# Nanobody mutations against a bacterial antitoxin

Target, the antitoxin component of a bacterial toxin-antitoxin system: MNGGHITPVHPGEVLKDELEETGISQPALAKHIGVLPEIISEICRGRQGINPEMAVRLSRALGGTPQFWLNLQNNWELSQLSYDNFDNIKRIAA

Starting nanobody, numbered sequentially along the chain: QVQLQESGGGLVQPGGSLRLSCAASGFTFSKSAMSWVRQAPGEGREWVSYISSSGDHTYYARSVKGRFTIARDNVKNTLYLLMDSLKSDDTAVYYCARIRFSVRRDLVTVHWGQGTQVTVSS

Structure prediction before any mutation:
Amino acid sequence: MNGGHITPVHPGEVLKDELEETGISQPALAKHIGVLPEIISEICRGRQGINPEMAVRLSRALGGTPQFWLNLQNNWELSQLSYDNFDNIKRIAA
Amino acid sequence: QVQLQESGGGLVQPGGSLRLSCAASGFTFSKSAMSWVRQAPGEGREWVSYISSSGDHTYYARSVKGRFTIARDNVKNTLYLLMDSLKSDDTAVYYCARIRFSVRRDLVTVHWGQGTQVTVSS
């Protein structure tokens, strides 16, 4: 039951690594996609997540699909939950 | 070609400690994020810990947080897992893993090591 994702990493780590690999600065990305530079820096620091609008902007600029970013975000958010807090919720009888 | 070789596993009593190592070659280690993943008998693989390429960011599964420490030596191209306060539930084969996220290709690629057995006997 403890099978999990390979790596539930914050999607900002993936964005940060992509920018370093491609040589694109965070301010340059922010200008290109029309957001405040602080938004990109907070994402890359792991302090802010990637919502659907940002996923679209990132996929347009960097390639791929918005689903790539949203899957990373969902996996990260799930990994941060303590499932023990939900043990009192029983399966609804079929 | 990516090569990962784990070592340092063994038999240990509950409450004991172990240090796992993973020697890496065939890629630029200092530019790669790395993970530890474990697999108990009859179970699926469970993510244990992650470390960014520079070592600035580390993450841990809740089951090991506070007891395990991930570290890297980018000069020796070696990944470490320092395990303290070991419990019987920690018994598993531990794998070193390199995770690649290819944004443009919508791909996540994993390279695995051979694994090292950790057994915590009561």

All structures and binding outcomes here are computed predictions, not experimental measurements.

## Design 1: Y50K, H57Y

In the starting nanobody, our first reference, CDR2's Tyr50 rests on target Thr7 and Val9, and His57 hydrogen-bonds to target Glu13. What do Y50K and H57Y do?

Result: A large predicted loss, with no reliable pose. Lysine may suit the nonpolar surface under position 50 poorly.

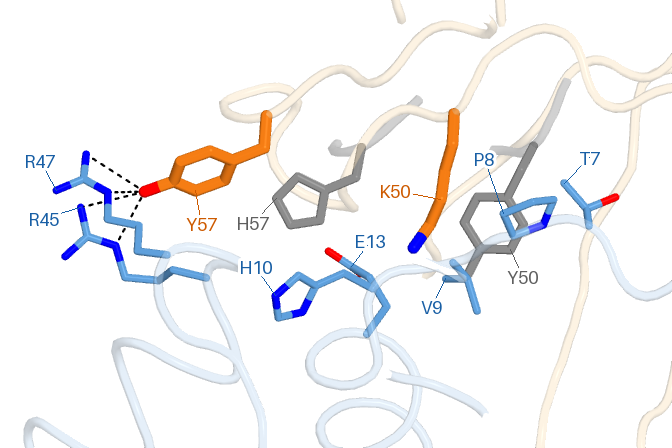
Y50K and H57Y near target Thr7, Val9 and Glu13, with old side chains gray, new ones orange and target residues blue. These views use one predicted model apiece and draw its polar contacts as dashes; some don't hold up in repeat predictions, and the text doesn't count them.

## Design 2: S52N, D106S, L107Y

Ser52 grazes target Glu13. In CDR3, Asp106 contacts target Gly64 and hydrogen-bonds to Thr65, while Leu107 brushes target Phe68. How do S52N, D106S and L107Y fare?

Result: They come out ahead in the prediction and join the reference. Asn52 hydrogen-bonds to target Glu13, probably thanks to its longer reach. Ser106 keeps the bonds to target Thr65 and meets Phe68. Either change could help; Tyr107 remains peripheral.

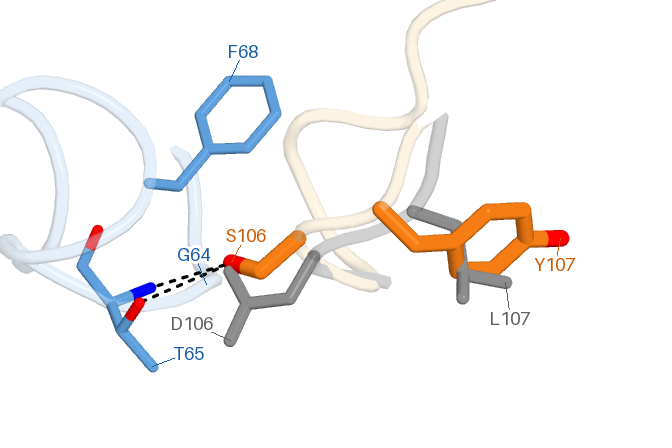
D106S and L107Y beside target Gly64, Thr65 and Phe68.

## Design 3: H57R, V103T

His57 hydrogen-bonds to target Glu13, and CDR3's Val103 nestles against target Glu18, Phe68 and Trp69. What follows from H57R and V103T?

Result: Binding is far less likely, by the model, and no convincing complex forms. Threonine matches valine's shape, but its hydroxyl may be costly to bury against aromatic rings.

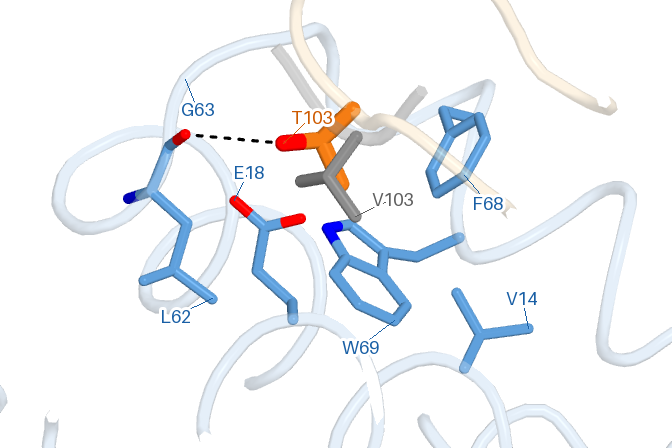
V103T among target Glu18, Phe68 and Trp69.

## Design 4: N52E, Y59K, S102I

Asn52 and Tyr59 hydrogen-bond to target Glu13, Tyr59 also meets target Trp76, and Ser102 skims target Phe68. How do N52E, Y59K and S102I compare?

Result: A predicted loss. Glu52 sits near target Glu13, probably repelling it. Lys59 makes little contact and Ile102 nothing lasting. Binder His57 also loses target Glu13, and binder Asp56 its salt bridge to target Lys16.

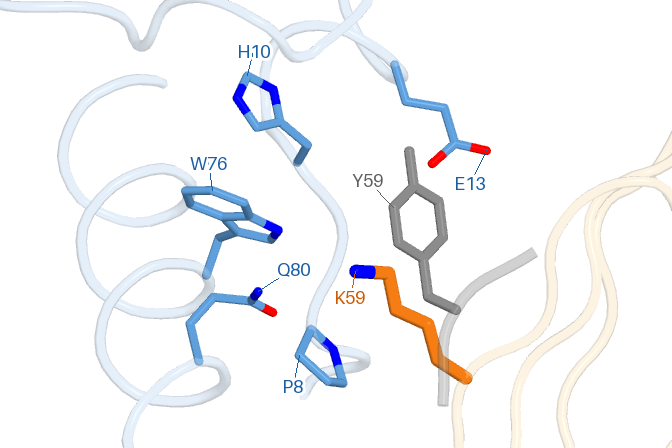
Y59K near target Pro8, Glu13 and Trp76.

## Design 5: S35N, D56Q, R104N

CDR1's Ser35 hydrogen-bonds to target Thr7, Asp56 pairs with target Lys16, and Arg104 bonds backbone to backbone with target Gly64. What about S35N, D56Q and R104N?

Result: The design comes out behind in the prediction, and its pose shifts. The backbone bond survives, but neutral Gln56 forms no salt bridge and Asn35 only grazes target Thr7, both plausible costs.

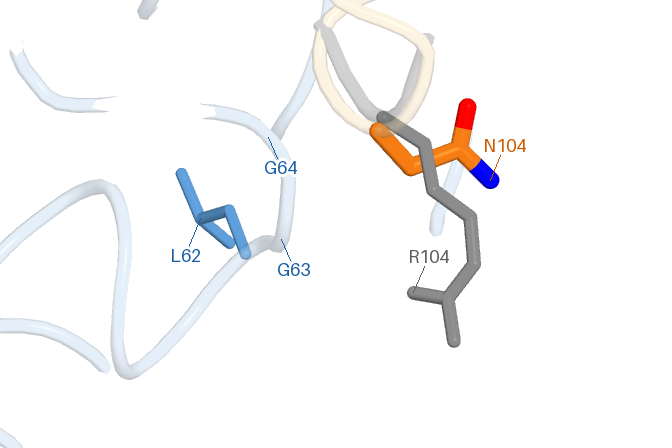
R104N beside target Leu62, Gly63 and Gly64.

## Design 6: Y50R, Y59F

Tyr50 lies on target Thr7 and Val9, while Tyr59 meets target Trp76 and hydrogen-bonds to Glu13. Do Y50R and Y59F help or hurt?

Result: Binding is less likely, by the model. Arg50 gains a salt bridge to target Glu13, but binder positions 52, 57 and 59 lose their hydrogen bonds to it. The charge pair seemingly cannot replace that network.

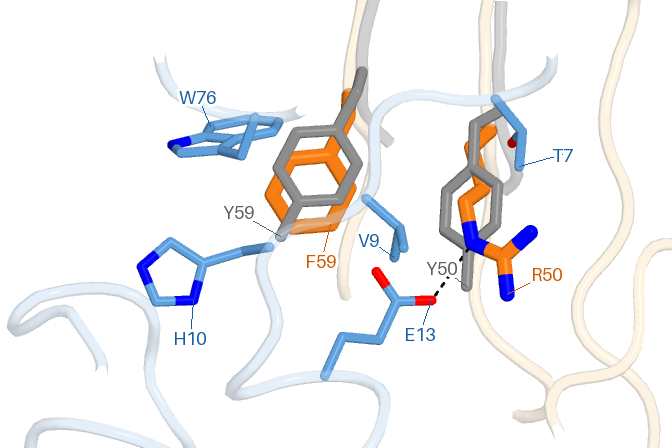
Y50R and Y59F near target Val9, Glu13 and Trp76.

## Design 7: F101K, S106Q

CDR3's Phe101 covers target Val9, Val14, Phe68 and Leu72, and Ser106 hydrogen-bonds to target Thr65. What happens with F101K and S106Q?

Result: The design falls far behind in the prediction and cannot be placed reliably. Burying lysine's charge in a hydrophobic patch is a likely penalty.

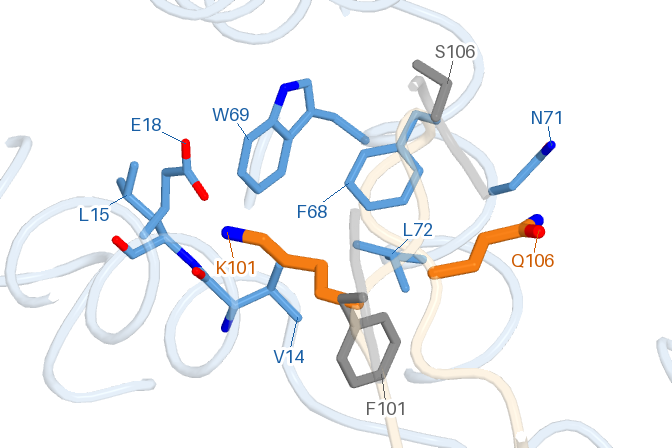
F101K and S106Q overlaid on the reference pose, near target Val14, Phe68 and Leu72.

## Design 8: H57N, V103I, S106D

His57 hydrogen-bonds to target Glu13 and Ser106 to target Thr65; Val103 touches target Glu18, Phe68 and Trp69. Where do H57N, V103I and S106D lead?

Result: A predicted loss. Asn57 keeps its bond, Ile103 also reaches target Val14, and binder Arg104 pairs with target Glu18. However, Asp106 makes no bonds to target Thr65 here, which may outweigh the added contacts.

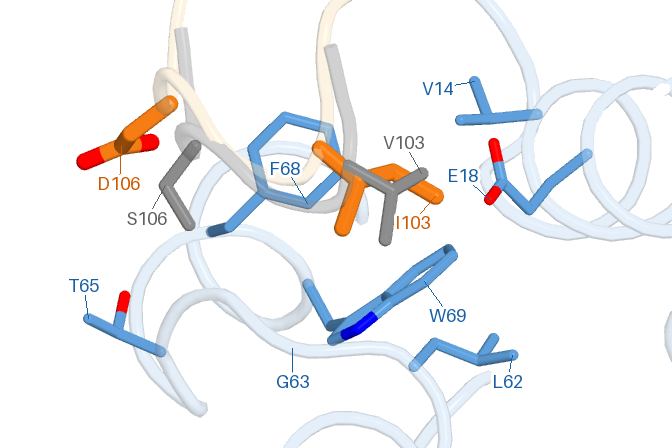
V103I and S106D near target Val14, Thr65 and Phe68.

## Design 9: I99P, F101M

CDR3's Ile99 leans on target Thr7, and Phe101 spans the hydrophobic patch around target Val14. What is the effect of I99P and F101M?

Result: Binding is much less likely, by the model. Pro99 has no stable contact, and Met101 retains only target Val14. Proline's constrained backbone may distort the loop.

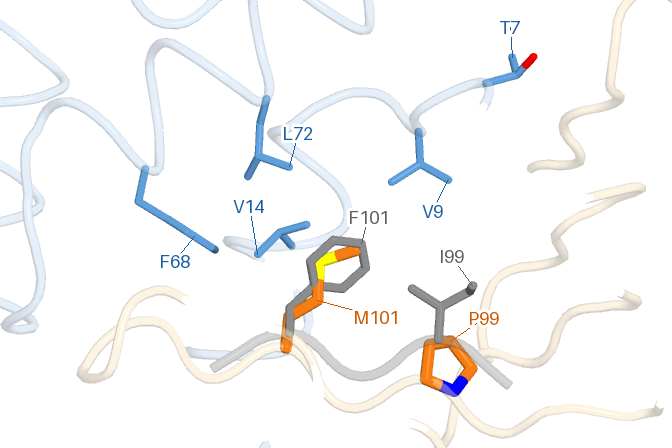
I99P and F101M near target Thr7, Val14 and Phe68.

## Design 10: Y50F, F101V

Tyr50 contacts target Thr7 and Val9; Phe101 contacts target Val9, Val14, Phe68 and Leu72. How do Y50F and F101V fare?

Result: A large predicted gain, making this the reference. Phe50 lies against target Val9, His10, Glu13 and Trp76. Val101 keeps target Val14 and Phe68, and binder Ile99 reaches target Val9. Shedding a hydroxyl and some bulk may let the surfaces fit more closely, though neither mutation is tested alone.

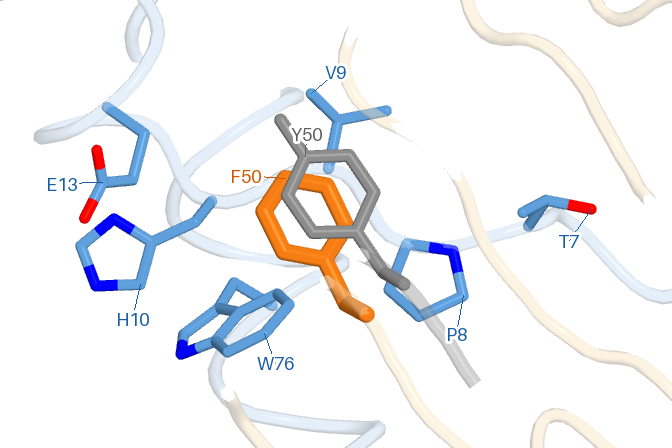
Y50F among target Val9, His10, Glu13 and Trp76.

## Design 11: I99T, S106Q

Ile99 touches target Val9, while Ser106 meets target Phe68 and hydrogen-bonds to the backbone of Thr65. What do I99T and S106Q do?

Result: They come out far behind in the prediction. Both positions keep their neighbors, so local contacts explain little. Gln106 trades the backbone bond for one to target Thr65's side chain, and framework contacts with target His5 and Ser82 disappear, perhaps because glutamine needs more room.

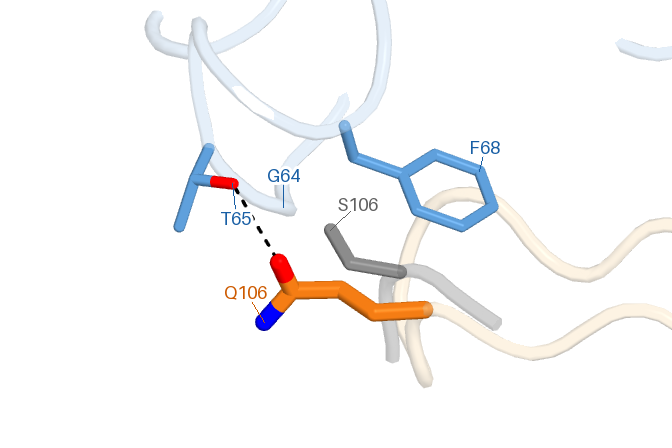
S106Q beside target Gly64, Thr65 and Phe68.

## Design 12: Y59F, V103N

Tyr59 touches target His10 and Trp76 and hydrogen-bonds to Glu13; Val103 sits against target Glu18, Phe68 and Trp69. What follows from Y59F and V103N?

Result: A large predicted loss, without a dependable pose. Phenylalanine lacks the bonding hydroxyl and asparagine brings polarity to an aromatic surface, so either could be responsible.

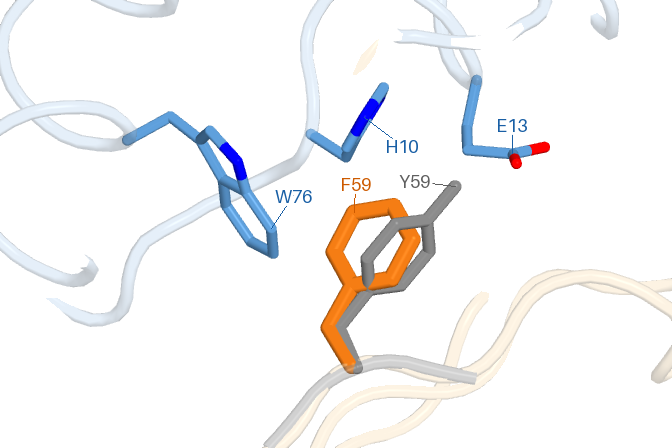
Y59F overlaid on the reference pose, near target His10, Glu13 and Trp76.

## Design 13: S35D, V101I, V103Y

Ser35 now only brushes target Thr7, Val101 touches target Val14 and Phe68, and Val103 adjoins that same ring. Do S35D, V101I and V103Y help or hurt?

Result: Binding is far less likely, by the model, which finds no clear placement. The larger side chains may crowd CDR3 against the target.

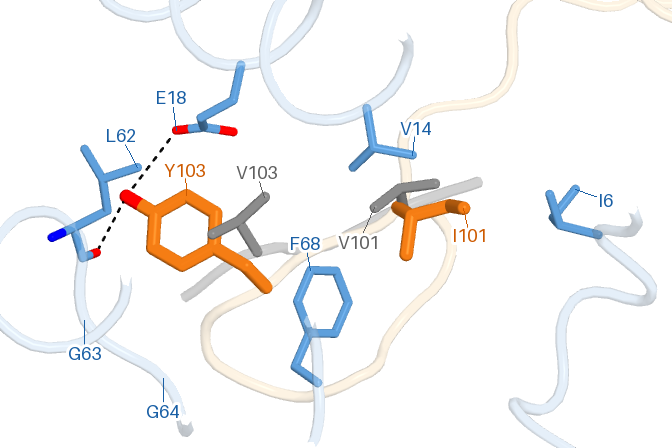
V101I and V103Y near target Val14, Glu18 and Phe68.

## Design 14: Y59K, V103I, Y107V

Tyr59 hydrogen-bonds to target Glu13. Val103 presses on target Phe68, which Tyr107 only skims. How do Y59K, V103I and Y107V compare?

Result: A large predicted loss. Lys59 loses target Glu13, Ile103 exchanges target Phe68 for Val14 and Leu62, and Val107 stays marginal. Binder Arg104's backbone bond to target Gly64 breaks, suggesting a displaced loop.

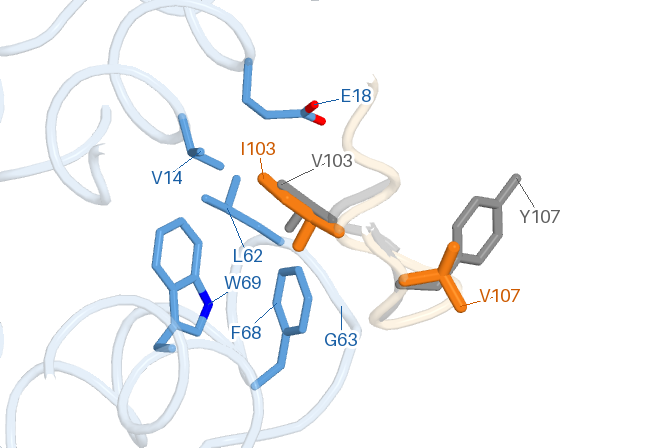
V103I and Y107V near target Val14, Leu62 and Phe68.

## Design 15: N52T, V101M

Asn52 hydrogen-bonds to target Glu13, and Val101 rests on target Val14 and Phe68. What happens with N52T and V101M?

Result: The pair lands far behind in the prediction, its pose uncertain. Threonine may not reach the glutamate, and flexible methionine may fit less snugly than valine.

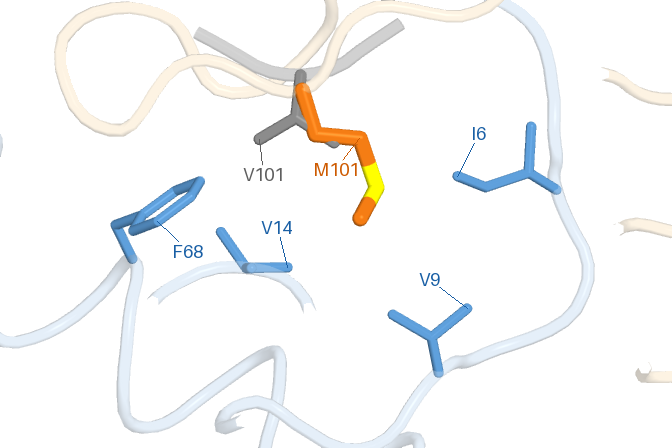
V101M near target Val9, Val14 and Phe68.

## Design 16: V101D, V103L, S106G

Val101, Val103 and Ser106 all contact target Phe68. Where do V101D, V103L and S106G lead?

Result: A large predicted loss, with no trustworthy complex. Aspartate probably resists burial in the hydrophobic patch, and glycine may loosen the loop.

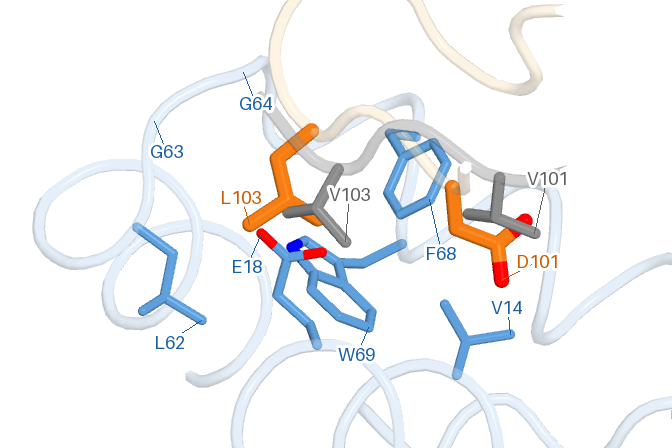
V101D and V103L near target Val14, Phe68 and Trp69.

## Design 17: K31N, I99H, V103L

CDR1's Lys31 has no lasting contact, Ile99 touches target Val9, and Val103 meets target Glu18, Phe68 and Trp69. What about K31N, I99H and V103L?

Result: This nanobody is much less likely to bind, by the model, and its placement is unresolved. Histidine's polarity or leucine's different branching could upset CDR3 packing.

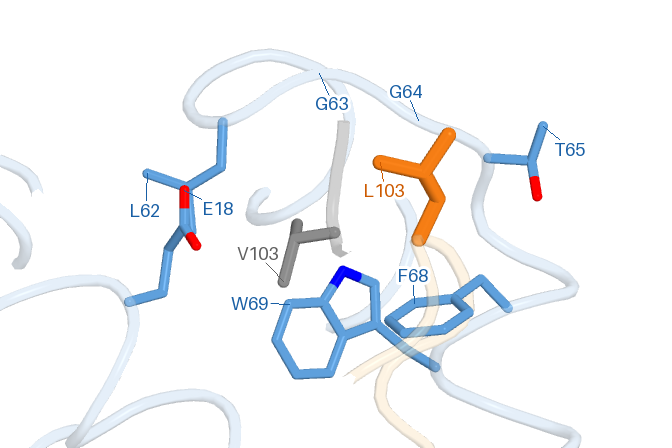
V103L overlaid on the reference pose, near target Glu18, Phe68 and Trp69.

## Design 18: H57D, Y59S, V103W

His57 and Tyr59 hydrogen-bond to target Glu13, while Val103 abuts target Phe68 and Trp69. What do H57D, Y59S and V103W do?

Result: They come out far behind in the prediction, with no settled pose. Aspartate may repel the glutamate, serine may fall short of it, and tryptophan is probably too bulky.

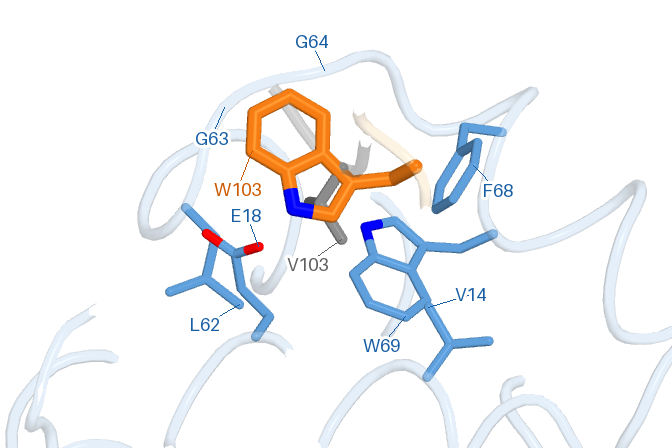
V103W among target Glu18, Phe68 and Trp69.

## What this target wants

Design 10 is the best overall, carrying Y50F, S52N, F101V, D106S and L107Y. Its interface is confidently modelled, with a large predicted gain over the start.

Final sequence: QVQLQESGGGLVQPGGSLRLSCAASGFTFSKSAMSWVRQAPGEGREWVSFINSSGDHTYYARSVKGRFTIARDNVKNTLYLLMDSLKSDDTAVYYCARIRVSVRRSYVTVHWGQGTQVTVSS

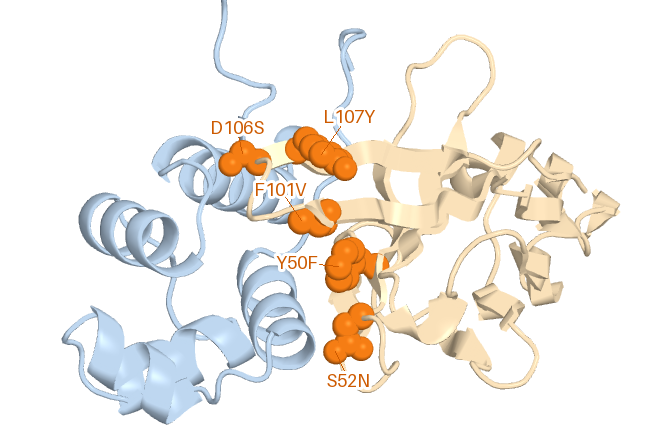
The final complex, with the target pale blue, the binder pale orange and mutated side chains as orange spheres.

Mutations always come in groups here, so preferences at single positions are inferences. In CDR2, the predictions favor hydrogen-bond donors around target Glu13, namely binder Asn52, His57 and Tyr59. They also favor a nonpolar ring at binder position 50, against target Val9 and Trp76, and an acidic Asp56 facing target Lys16.

In CDR3, they favor hydrophobic Ile99 against target Val9, and compact valines at 101 and 103 on the patch formed by target Val14, Phe68 and Trp69. Small, polar Ser106 and the backbone of Arg104 tie the loop to the target backbone at Thr65 and Gly64. Framework Arg45, Trp47 and Arg62 extend the interface.

The predictions disfavor acids near target Glu13, charges at binder positions 50 and 101, and replacing binder Tyr59 or Val103, where every substitution tried belongs to a losing design. Added contacts or bulk are no guarantee of a predicted gain: fit and intact hydrogen bonds appear to matter more.